Shaping a Minibinder for an ArsR-Type Protein

The binder covers a largely hydrophobic surface on its target, an HTH arsR-type domain-containing protein, made of helices near the N-terminus, a short strand and a leucine-rich loop.

Target sequence: MKPMLTLTTYSQLKALSDPLRAEMMMRLCERPYTGQLLSEKFGISRAKIHYHLKELEKNGFIEIVYTEEKNGIVQKFYQSVAKGFTPAAELLPHLEILSESGRQIFLQMTETTKSHILAAPEEAFTLRKVSENPAEWNYVSSCWEFDATPEQFQVWVKKFHEVMAELNEITKDADKDPNSKSYYISTTALQIDERAMQRFVKKEEKS

Starting 70-residue binder: SKEKEKKVKEAIKKMEEAIKNDKDLTESQKEFLRDAVKDLKEYLKNGEIEKAYSLVIFLTILSLRISLFQ

Structure prediction before any mutation:
């Protein structure tokens, strides 16, 4: 399994735009599945799962990694060809397609964060020891507002991406460790409007 | 759904303007946008507004460089 597959065509991107196929891909990145197992996991007919498996296979996302025979019935196990997928830098042009939809996407991501916080076990919020050593912290929670040039901000974005890329290596065998916990990281870093309160005042004057 | 349809039509217009006017687009990028516009228009013609909107959102997510899987 490759660490990353670069997407080079519209057809590949379109294939992943279907929410069910995207969910199937997340599972197939973790381990092999049969169509029957996926049908059971998603509560969807085998015929519909088979259709989506064929779409993924046609676009080069999955392959049959082995087969098993049980009582004369051959079971095909599919697995992703890569752990992650990214569009080629030159494939997707810079698109200011939907400024309002971009805002809605960021807002929806905050709802996911809210849901994780609400469902988190109590121990997630507990420090067993007060420590100034970050290696002993159970969680990270901070907010930053700062001035920067666009170029200075992009230097930070590059460094942040490099740190996140290291996460895959740090955690590569965690799924086989019975002491593993599930963690969530959400990062939102964007230009803000320093005059948001002035906009609020103007809005009240119109009412 | 009417709001989603409006956003899809706006996205199509922006893509068509980019194909026509943006000198920095490669031919491969223009073909990408043409294929996307073709599908979006067909979805709208067939009343498949949710499919059209999902495709627009997915393309917007990718333009924001959000990783698909980790």
């Amino acid at each position: 399994m490759k660490p990353m597959l670069t997407l080079t065509t519209y057809s590949q991107l379109k294939a992943l735009s279907d929410p069910l196929r995207a969910e199937m891909m997340m599972r197939l990145c973790e381990r092999p599945y049969t169509g029957q197992l996926l049908s059971e996991k998603f509560g969807i007919s085998r015929a519909k799962i088979h259709y989506h498996l064929k779409e993924l296979e046609k676009n080069g996302f999955i392959e049959i990694v082995y087969t098993e025979e049980k009582n004369g019935i051959v079971q095909k196990f599919y697995q992703s060809v890569a752990k992650g997928f990214t569009p080629a830098a030159e494939l997707l042009p810079h698109l200011e397609i939907l400024s309002e939809s971009g805002r809605q996407i960021f807002l929806q991501m905050t709802e996911t964060t809210k849901s994780h916080i609400l469902a988190a076990p109590e121990e997630a919020f507990t420090l067993r020891k007060v420590s100034e050593n970050p290696a002993e912290w159970n969680y990270v929670s901070s907010c930053w507002e700062f001035d920067a040039t666009p170029e200075q901000f992009q230097v930070w974005v590059k460094k942040f991406h490099e740190v996140m890329a290291e996460l895959n290596e740090i955690t590569k065998d965690a799924d086989k460790d019975p002491n593993s916990k599930s963690y969530y990281i959400s990062t939102t870093a964007l230009q803000i409007d320093e005059r948001a309160m002035q906009r609020f005042v103007k809005k009240e004057e119109k009412s | 759904s009417k709001e989603k349809e409006k956003k899809v039509k706006e996205a199509i217009k922006k893509m068509e303007e980019a194909i026509k006017n943006d000198k920095d687009l490669t031919e491969s990028q223009k073909e990408f946008l043409r294929d996307a516009v073709k599908d979006l228009k067909e979805y709208l013609k067939n009343g498949e507004i949710e499919k059209a909107y999902s495709l627009v959102i997915f393309l917007t997510i990718l333009s924001l460089r959000i990783s698909l899987f980790q």

Every structure and outcome here comes from computation, with nothing measured. Each design makes swaps in the binder and is compared with the baseline, the best design so far.

What happens on swapping phenylalanine 32 to valine and aspartate 35 to asparagine? Both lie in helix 2 against target Tyr10, and Phe32 also reaches target Leu13, Leu91 and Leu92.

Result: The design ranks higher and becomes the baseline. Val32 keeps only target Leu91, while Asn35 stays on Tyr10. Less bulk or less charge may suit this patch.

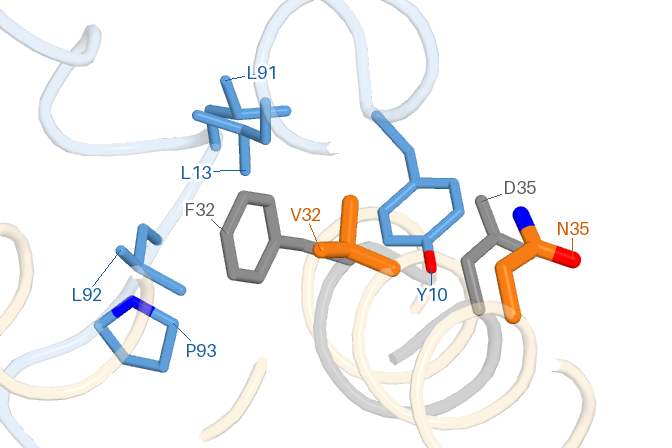
Phenylalanine 32 to valine and aspartate 35 to asparagine near target Tyr10 and Leu91, with old side chains gray, new ones orange and target residues blue. Dashes in these pictures mark polar contacts in a single prediction; some don't hold up in repeat predictions, and the text doesn't count them.

How about methionine 15 to alanine, glutamine 29 to leucine and isoleucine 66 to leucine? Met15 touches target Ile97, Gln29 meets target Glu90 and Pro93, and Ile66 meets target Ile105 and Phe106.

Result: The trio is predicted to be severely damaging. No reliable complex emerges, so the cause is unclear.

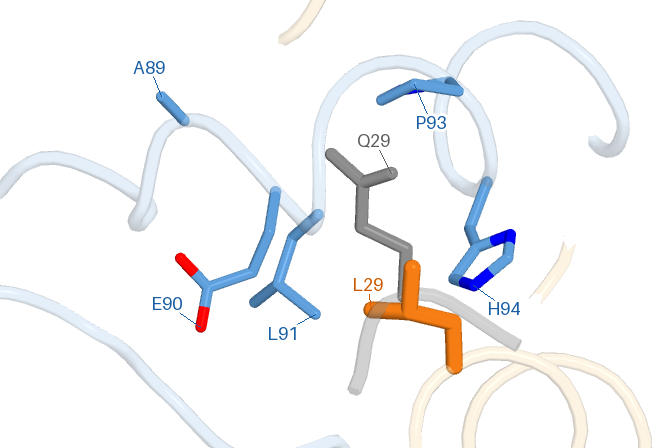
Glutamine 29 to leucine near target Glu90 and Pro93.

What follows from valine 32 to alanine with isoleucine 57 to valine? Val32 rests on target Leu91, and Ile57 in helix 3 grazes target Leu98.

Result: This design ranks lower. Val57 meets target Ile105, but Ala32 only skims its neighbors and binder Met15 leaves target Ile97. Alanine may be too small here.

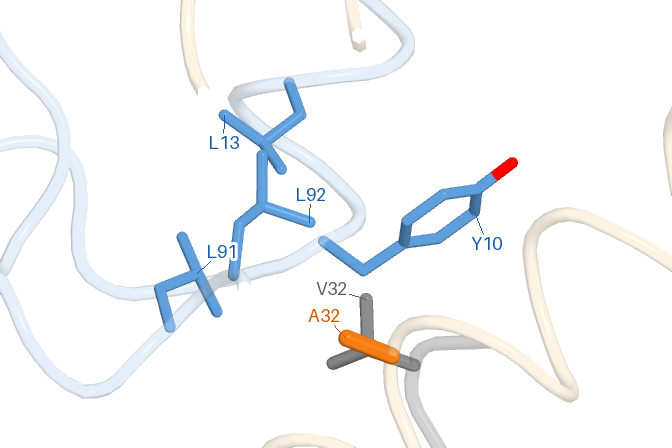
Valine 32 to alanine near target Tyr10, Leu91 and Leu92.

What do isoleucine 49 to proline and phenylalanine 69 to glutamine do? Ile49 has no lasting target contact, while Phe69 in the tail lies against target Met26 and Phe85.

Result: They are predicted to be tolerated, and the baseline stays. Gln69 touches target Met4, and new hydrogen bonds elsewhere, to the backbone of target Pro93 and Ile97, may offset the lost ring.

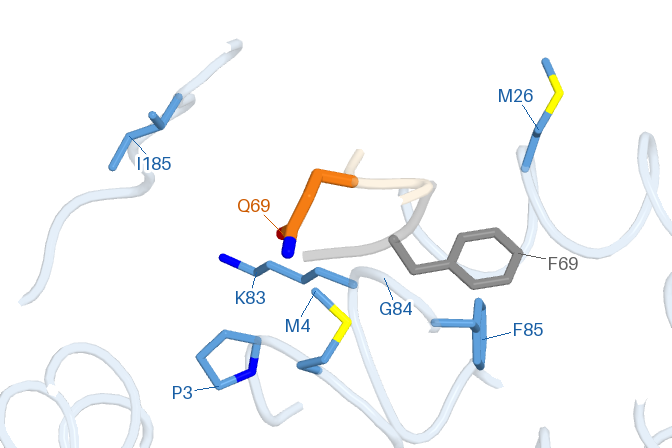
Phenylalanine 69 to glutamine near target Met4, Met26 and Phe85.

How does lysine 14 to tyrosine fare with aspartate 39 to tryptophan? Binder Lys14 touches target Ile97. Binder Asp39 hydrogen-bonds to target Tyr10 and forms a salt bridge with target Lys14.

Result: The design is far inferior by the score, with no dependable binding mode. Tryptophan cannot form that salt bridge, one plausible cause.

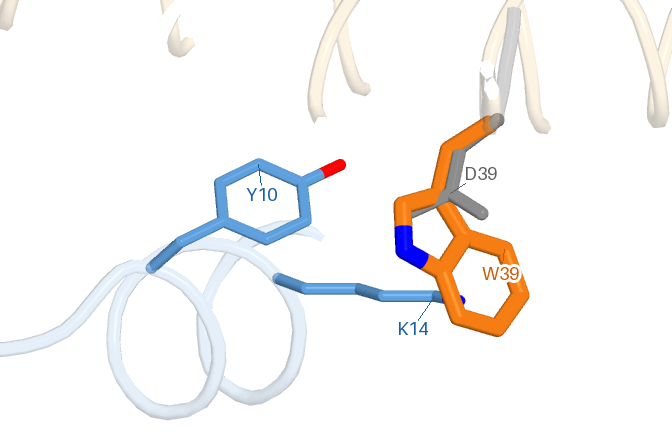
Aspartate 39 to tryptophan, overlaid on the earlier pose beside target Tyr10 and Lys14.

What about aspartate 39 to tyrosine and phenylalanine 58 to glutamate? Asp39 pairs with target Tyr10 and Lys14, and Phe58 in helix 3 covers target Leu13, Leu16 and Ser17.

Result: The pair is expected to reduce affinity sharply, and the binder cannot be placed with confidence. Losing a salt bridge and pushing a charge among leucines could both be costly.

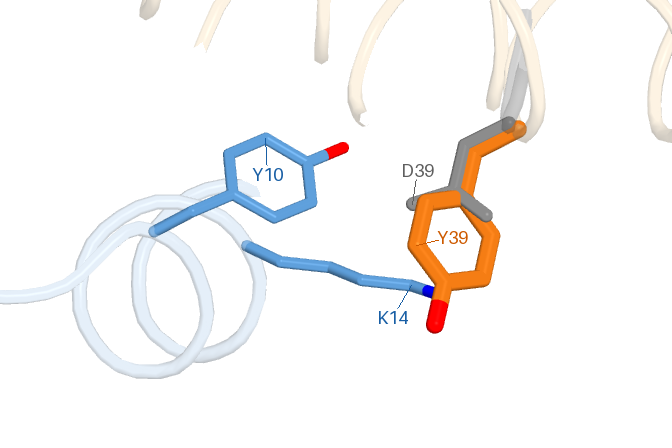
Aspartate 39 to tyrosine, overlaid on the earlier pose beside target Tyr10 and Lys14.

What comes of asparagine 46 to lysine in helix 2 and leucine 68 to isoleucine in the tail? Neither original residue holds a steady target contact.

Result: The swaps are computed to be favorable and are carried forward. Neither new residue engages the target steadily. Binder Val32 gains target Tyr10, but the contacts offer no clear explanation.

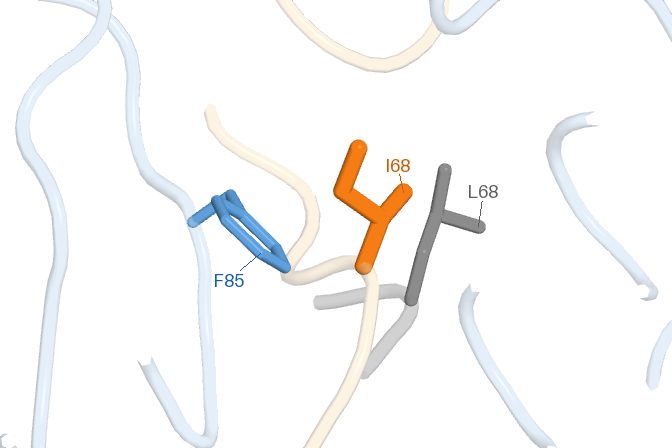
Leucine 68 to isoleucine near target Phe85.

How do leucine 40 to isoleucine, leucine 64 to serine and isoleucine 66 to glycine perform? Leu40 has no stable target contact, Leu64 grazes target His94, Ser101 and Gly102, and Ile66 brushes target Ile105.

Result: Superior by the score, this becomes the baseline. None of the new residues holds the target, but binder Lys7 gains a salt bridge to target Glu100 while some other contacts lapse. Trimming underused hydrophobic side chains may let the binder settle differently.

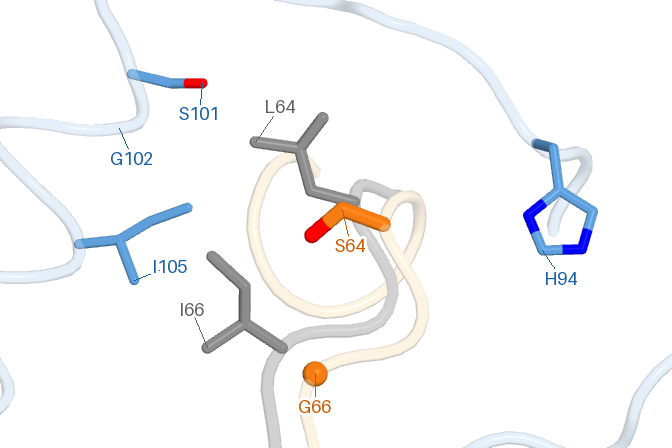
Leucine 64 to serine and isoleucine 66 to glycine near target His94 and Ile105.

What is the effect of leucine 25 to methionine and alanine 36 to lysine? Leu25, in a loop, touches target Pro93, and Ala36 faces target Tyr10.

Result: The design ranks far lower and yields no trustworthy complex. A long, charged lysine may not fit against Tyr10.

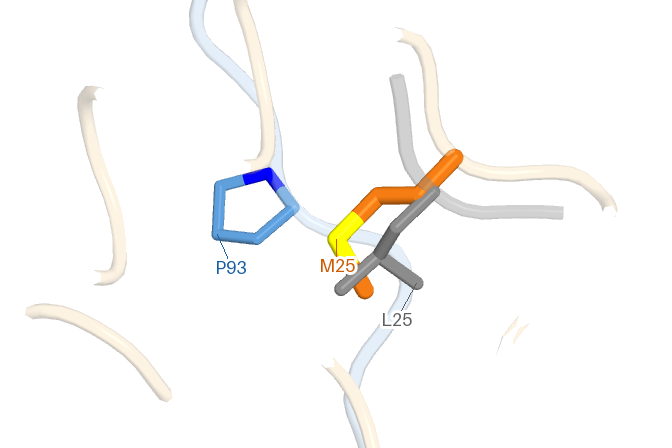
Leucine 25 to methionine near target Pro93.

Where do isoleucine 57 to leucine and serine 63 to alanine lead? Ile57 skims target Leu98, Gln104 and Gln108, and the Ser63 backbone hydrogen-bonds to target His94.

Result: The design ranks about level and is not kept. Leu57 has no steady partner. Ala63 meets target Leu92 and retains the hydrogen bond, presumably because that needs only backbone.

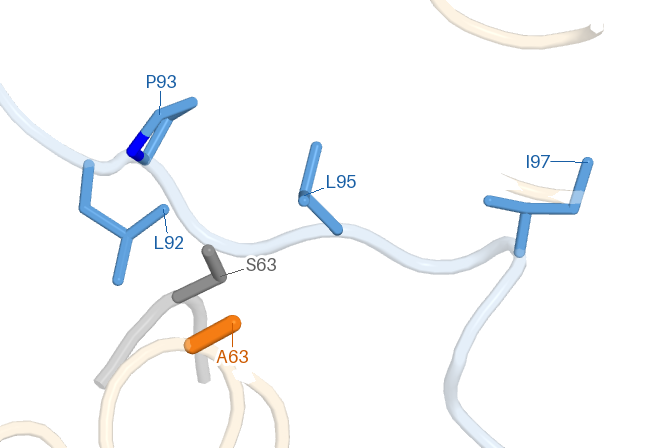
Serine 63 to alanine near target Leu92, Pro93 and Leu95.

What about lysine 14 to methionine and asparagine 35 to threonine? Binder Lys14, in helix 1, touches target Glu96 and hydrogen-bonds to its backbone, while Asn35 rests on target Tyr10.

Result: The pair is predicted to be advantageous and joins the baseline. Met14 spans target Leu95, Glu96 and Ile97, and Thr35 keeps target Tyr10. A flexible nonpolar chain probably suits this greasy loop, though either swap could contribute.

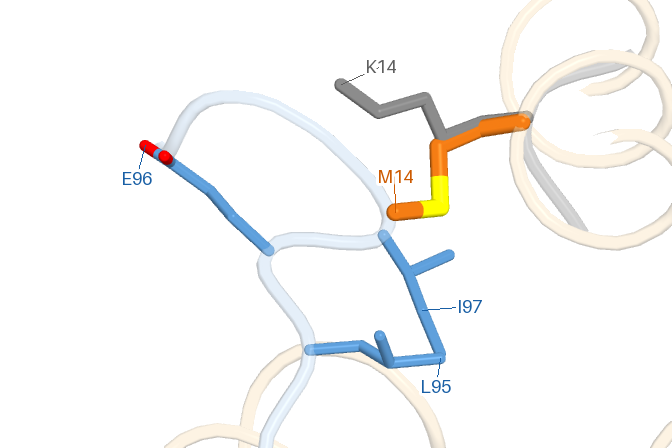
Lysine 14 to methionine near target Leu95, Glu96 and Ile97.

How do methionine 15 to aspartate and phenylalanine 58 to methionine compare? Met15 lies on target Ile97, and Phe58 on target Leu16, Ser17 and Ala22.

Result: They are computed to be strongly unfavorable. Asp15 merely brushes target Ile97 and Leu98, and Met58 trades target Ala22 for Leu13. Charge beside the hydrophobic loop, the missing ring or both may be responsible.

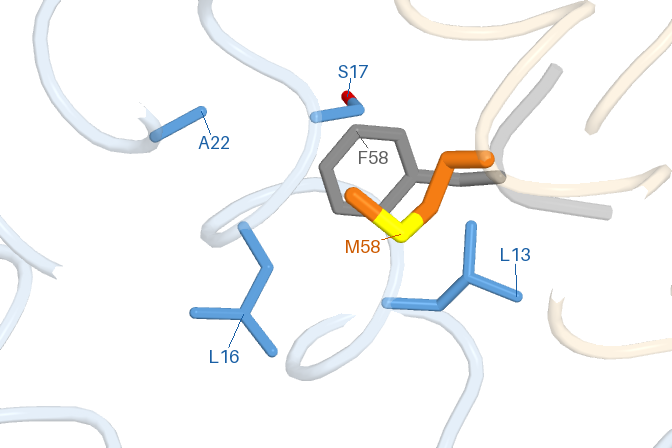
Phenylalanine 58 to methionine near target Leu13, Leu16, Ser17 and Ala22.

What happens with aspartate 22 to asparagine and leucine 55 to glutamine? Asp22, in a loop, grazes target Leu95, and Leu55 in helix 3 touches target Ser17.

Result: The design ranks much lower. Asn22 still grazes target Leu95, while Gln55 keeps target Ser17 and adds a hydrogen bond to Tyr10. That bond may not repay the cost of burying a polar group.

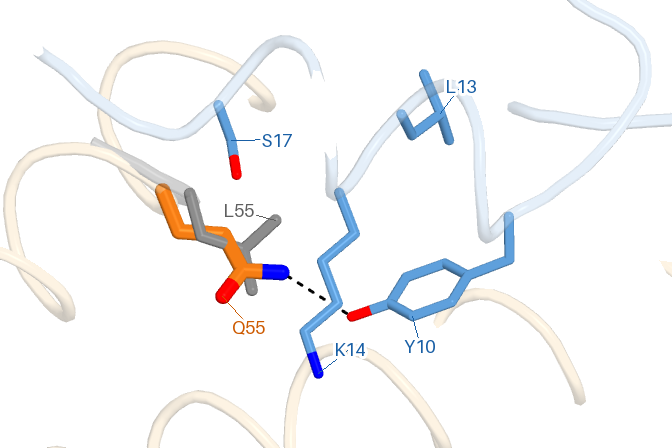
Leucine 55 to glutamine near target Tyr10 and Ser17.

What follows from methionine 14 to lysine with phenylalanine 58 to tyrosine? Met14 covers target Leu95 through Ile97, and Phe58 meets target Leu16, Ser17 and Ala22.

Result: The swaps are expected to reduce affinity. Binder Lys14 scarcely reaches the loop, and Tyr58 loses target Ala22. Both sites may prefer nonpolar groups.

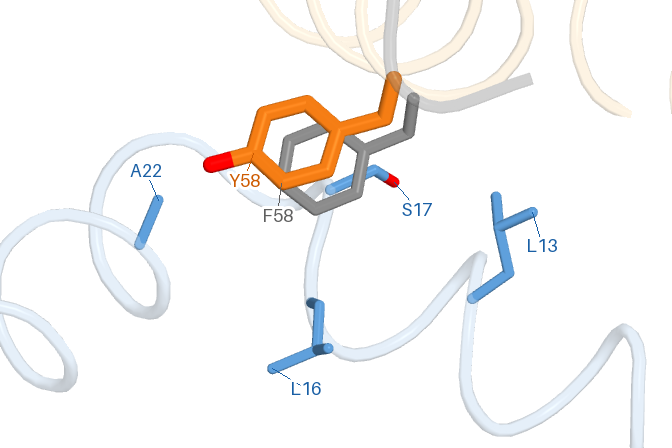
Phenylalanine 58 to tyrosine near target Leu16, Ser17 and Ala22.

How about methionine 14 to glutamine and leucine 62 to methionine? Met14 lies along target Leu95 through Ile97, and Leu62 in helix 3 touches target Leu13 and Pro87.

Result: This design is inferior by the score. Met62 keeps both partners, but Gln14 retains only target Ile97, so thinner coverage of the loop is a possible cause.

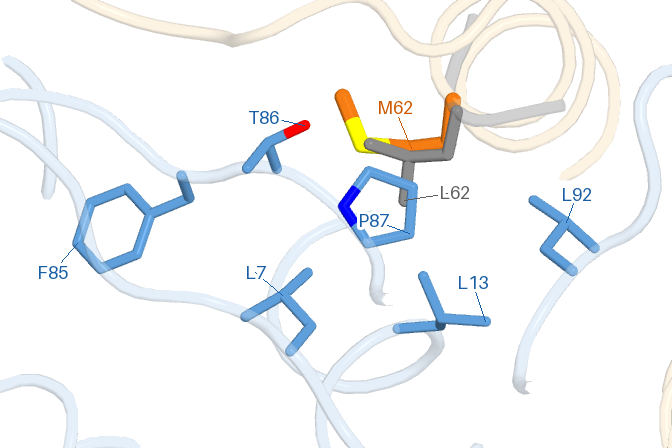
Leucine 62 to methionine near target Leu13 and Pro87.

What do leucine 62 to isoleucine and arginine 65 to tyrosine bring? Leu62 sits against target Leu13 and Pro87, and Arg65 in the tail against target His94.

Result: They are predicted to be highly damaging. Ile62 trades target Leu13 for Leu92, Tyr65 loses target His94, and binder Ser54 loses its hydrogen bond to target Ser17. Altered branching may shift helix 3, though the lost arginine could matter too.

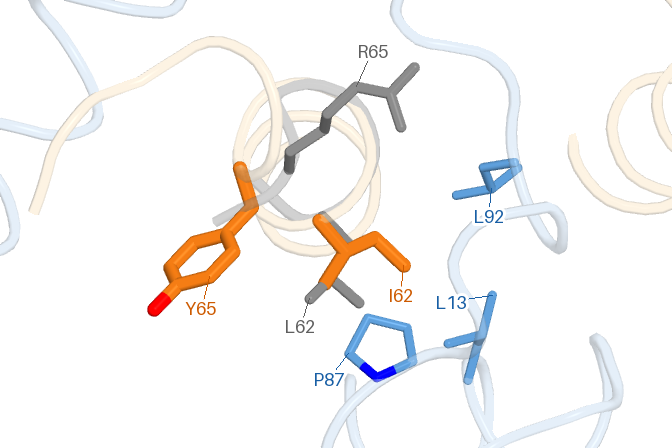
Leucine 62 to isoleucine and arginine 65 to tyrosine near target Leu13, Pro87 and Leu92, with the old binder overlaid on the new pose.

The best design overall is the one that introduces Met14 and Thr35. It also carries Val32, Ile40, Lys46, Ser64, Gly66 and Ile68, and ranks far higher than the start, with a confidently predicted interface.

Final sequence: SKEKEKKVKEAIKMMEEAIKNDKDLTESQKEVLRTAVKDIKEYLKKGEIEKAYSLVIFLTILSSRGSIFQ

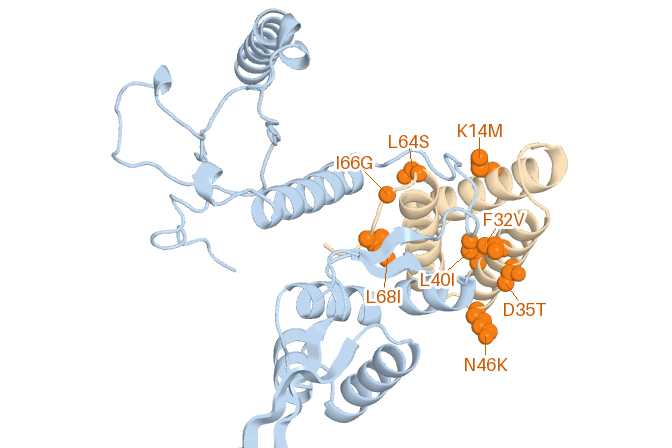
The final complex, with the target pale blue, the binder pale orange and side chains changed from the start as orange spheres.

Because the swaps come in groups, lessons about single positions are inferences. The predictions favor nonpolar binder side chains on the target's hydrophobic patches: Met14 and Met15 on the loop around target Ile97, Phe58 against target Leu16 and Ala22, and leucines at binder positions 55 and 62. Around target Tyr10 they favor the binder's compact Val32, Thr35 and Ala36, with Asp39 bridging to target Lys14. In the modelled tail, binder Ile68 and Phe69 cover target Leu16 and Phe85, while the backbone pairs with target Lys83 through Phe85.

Lower-ranking designs suggest what to avoid in the binder: acidic residues at 15 or 58, polar ones at 14 or 55, alanine at 32, a long charged chain at 36, and aromatic rings in place of Asp39.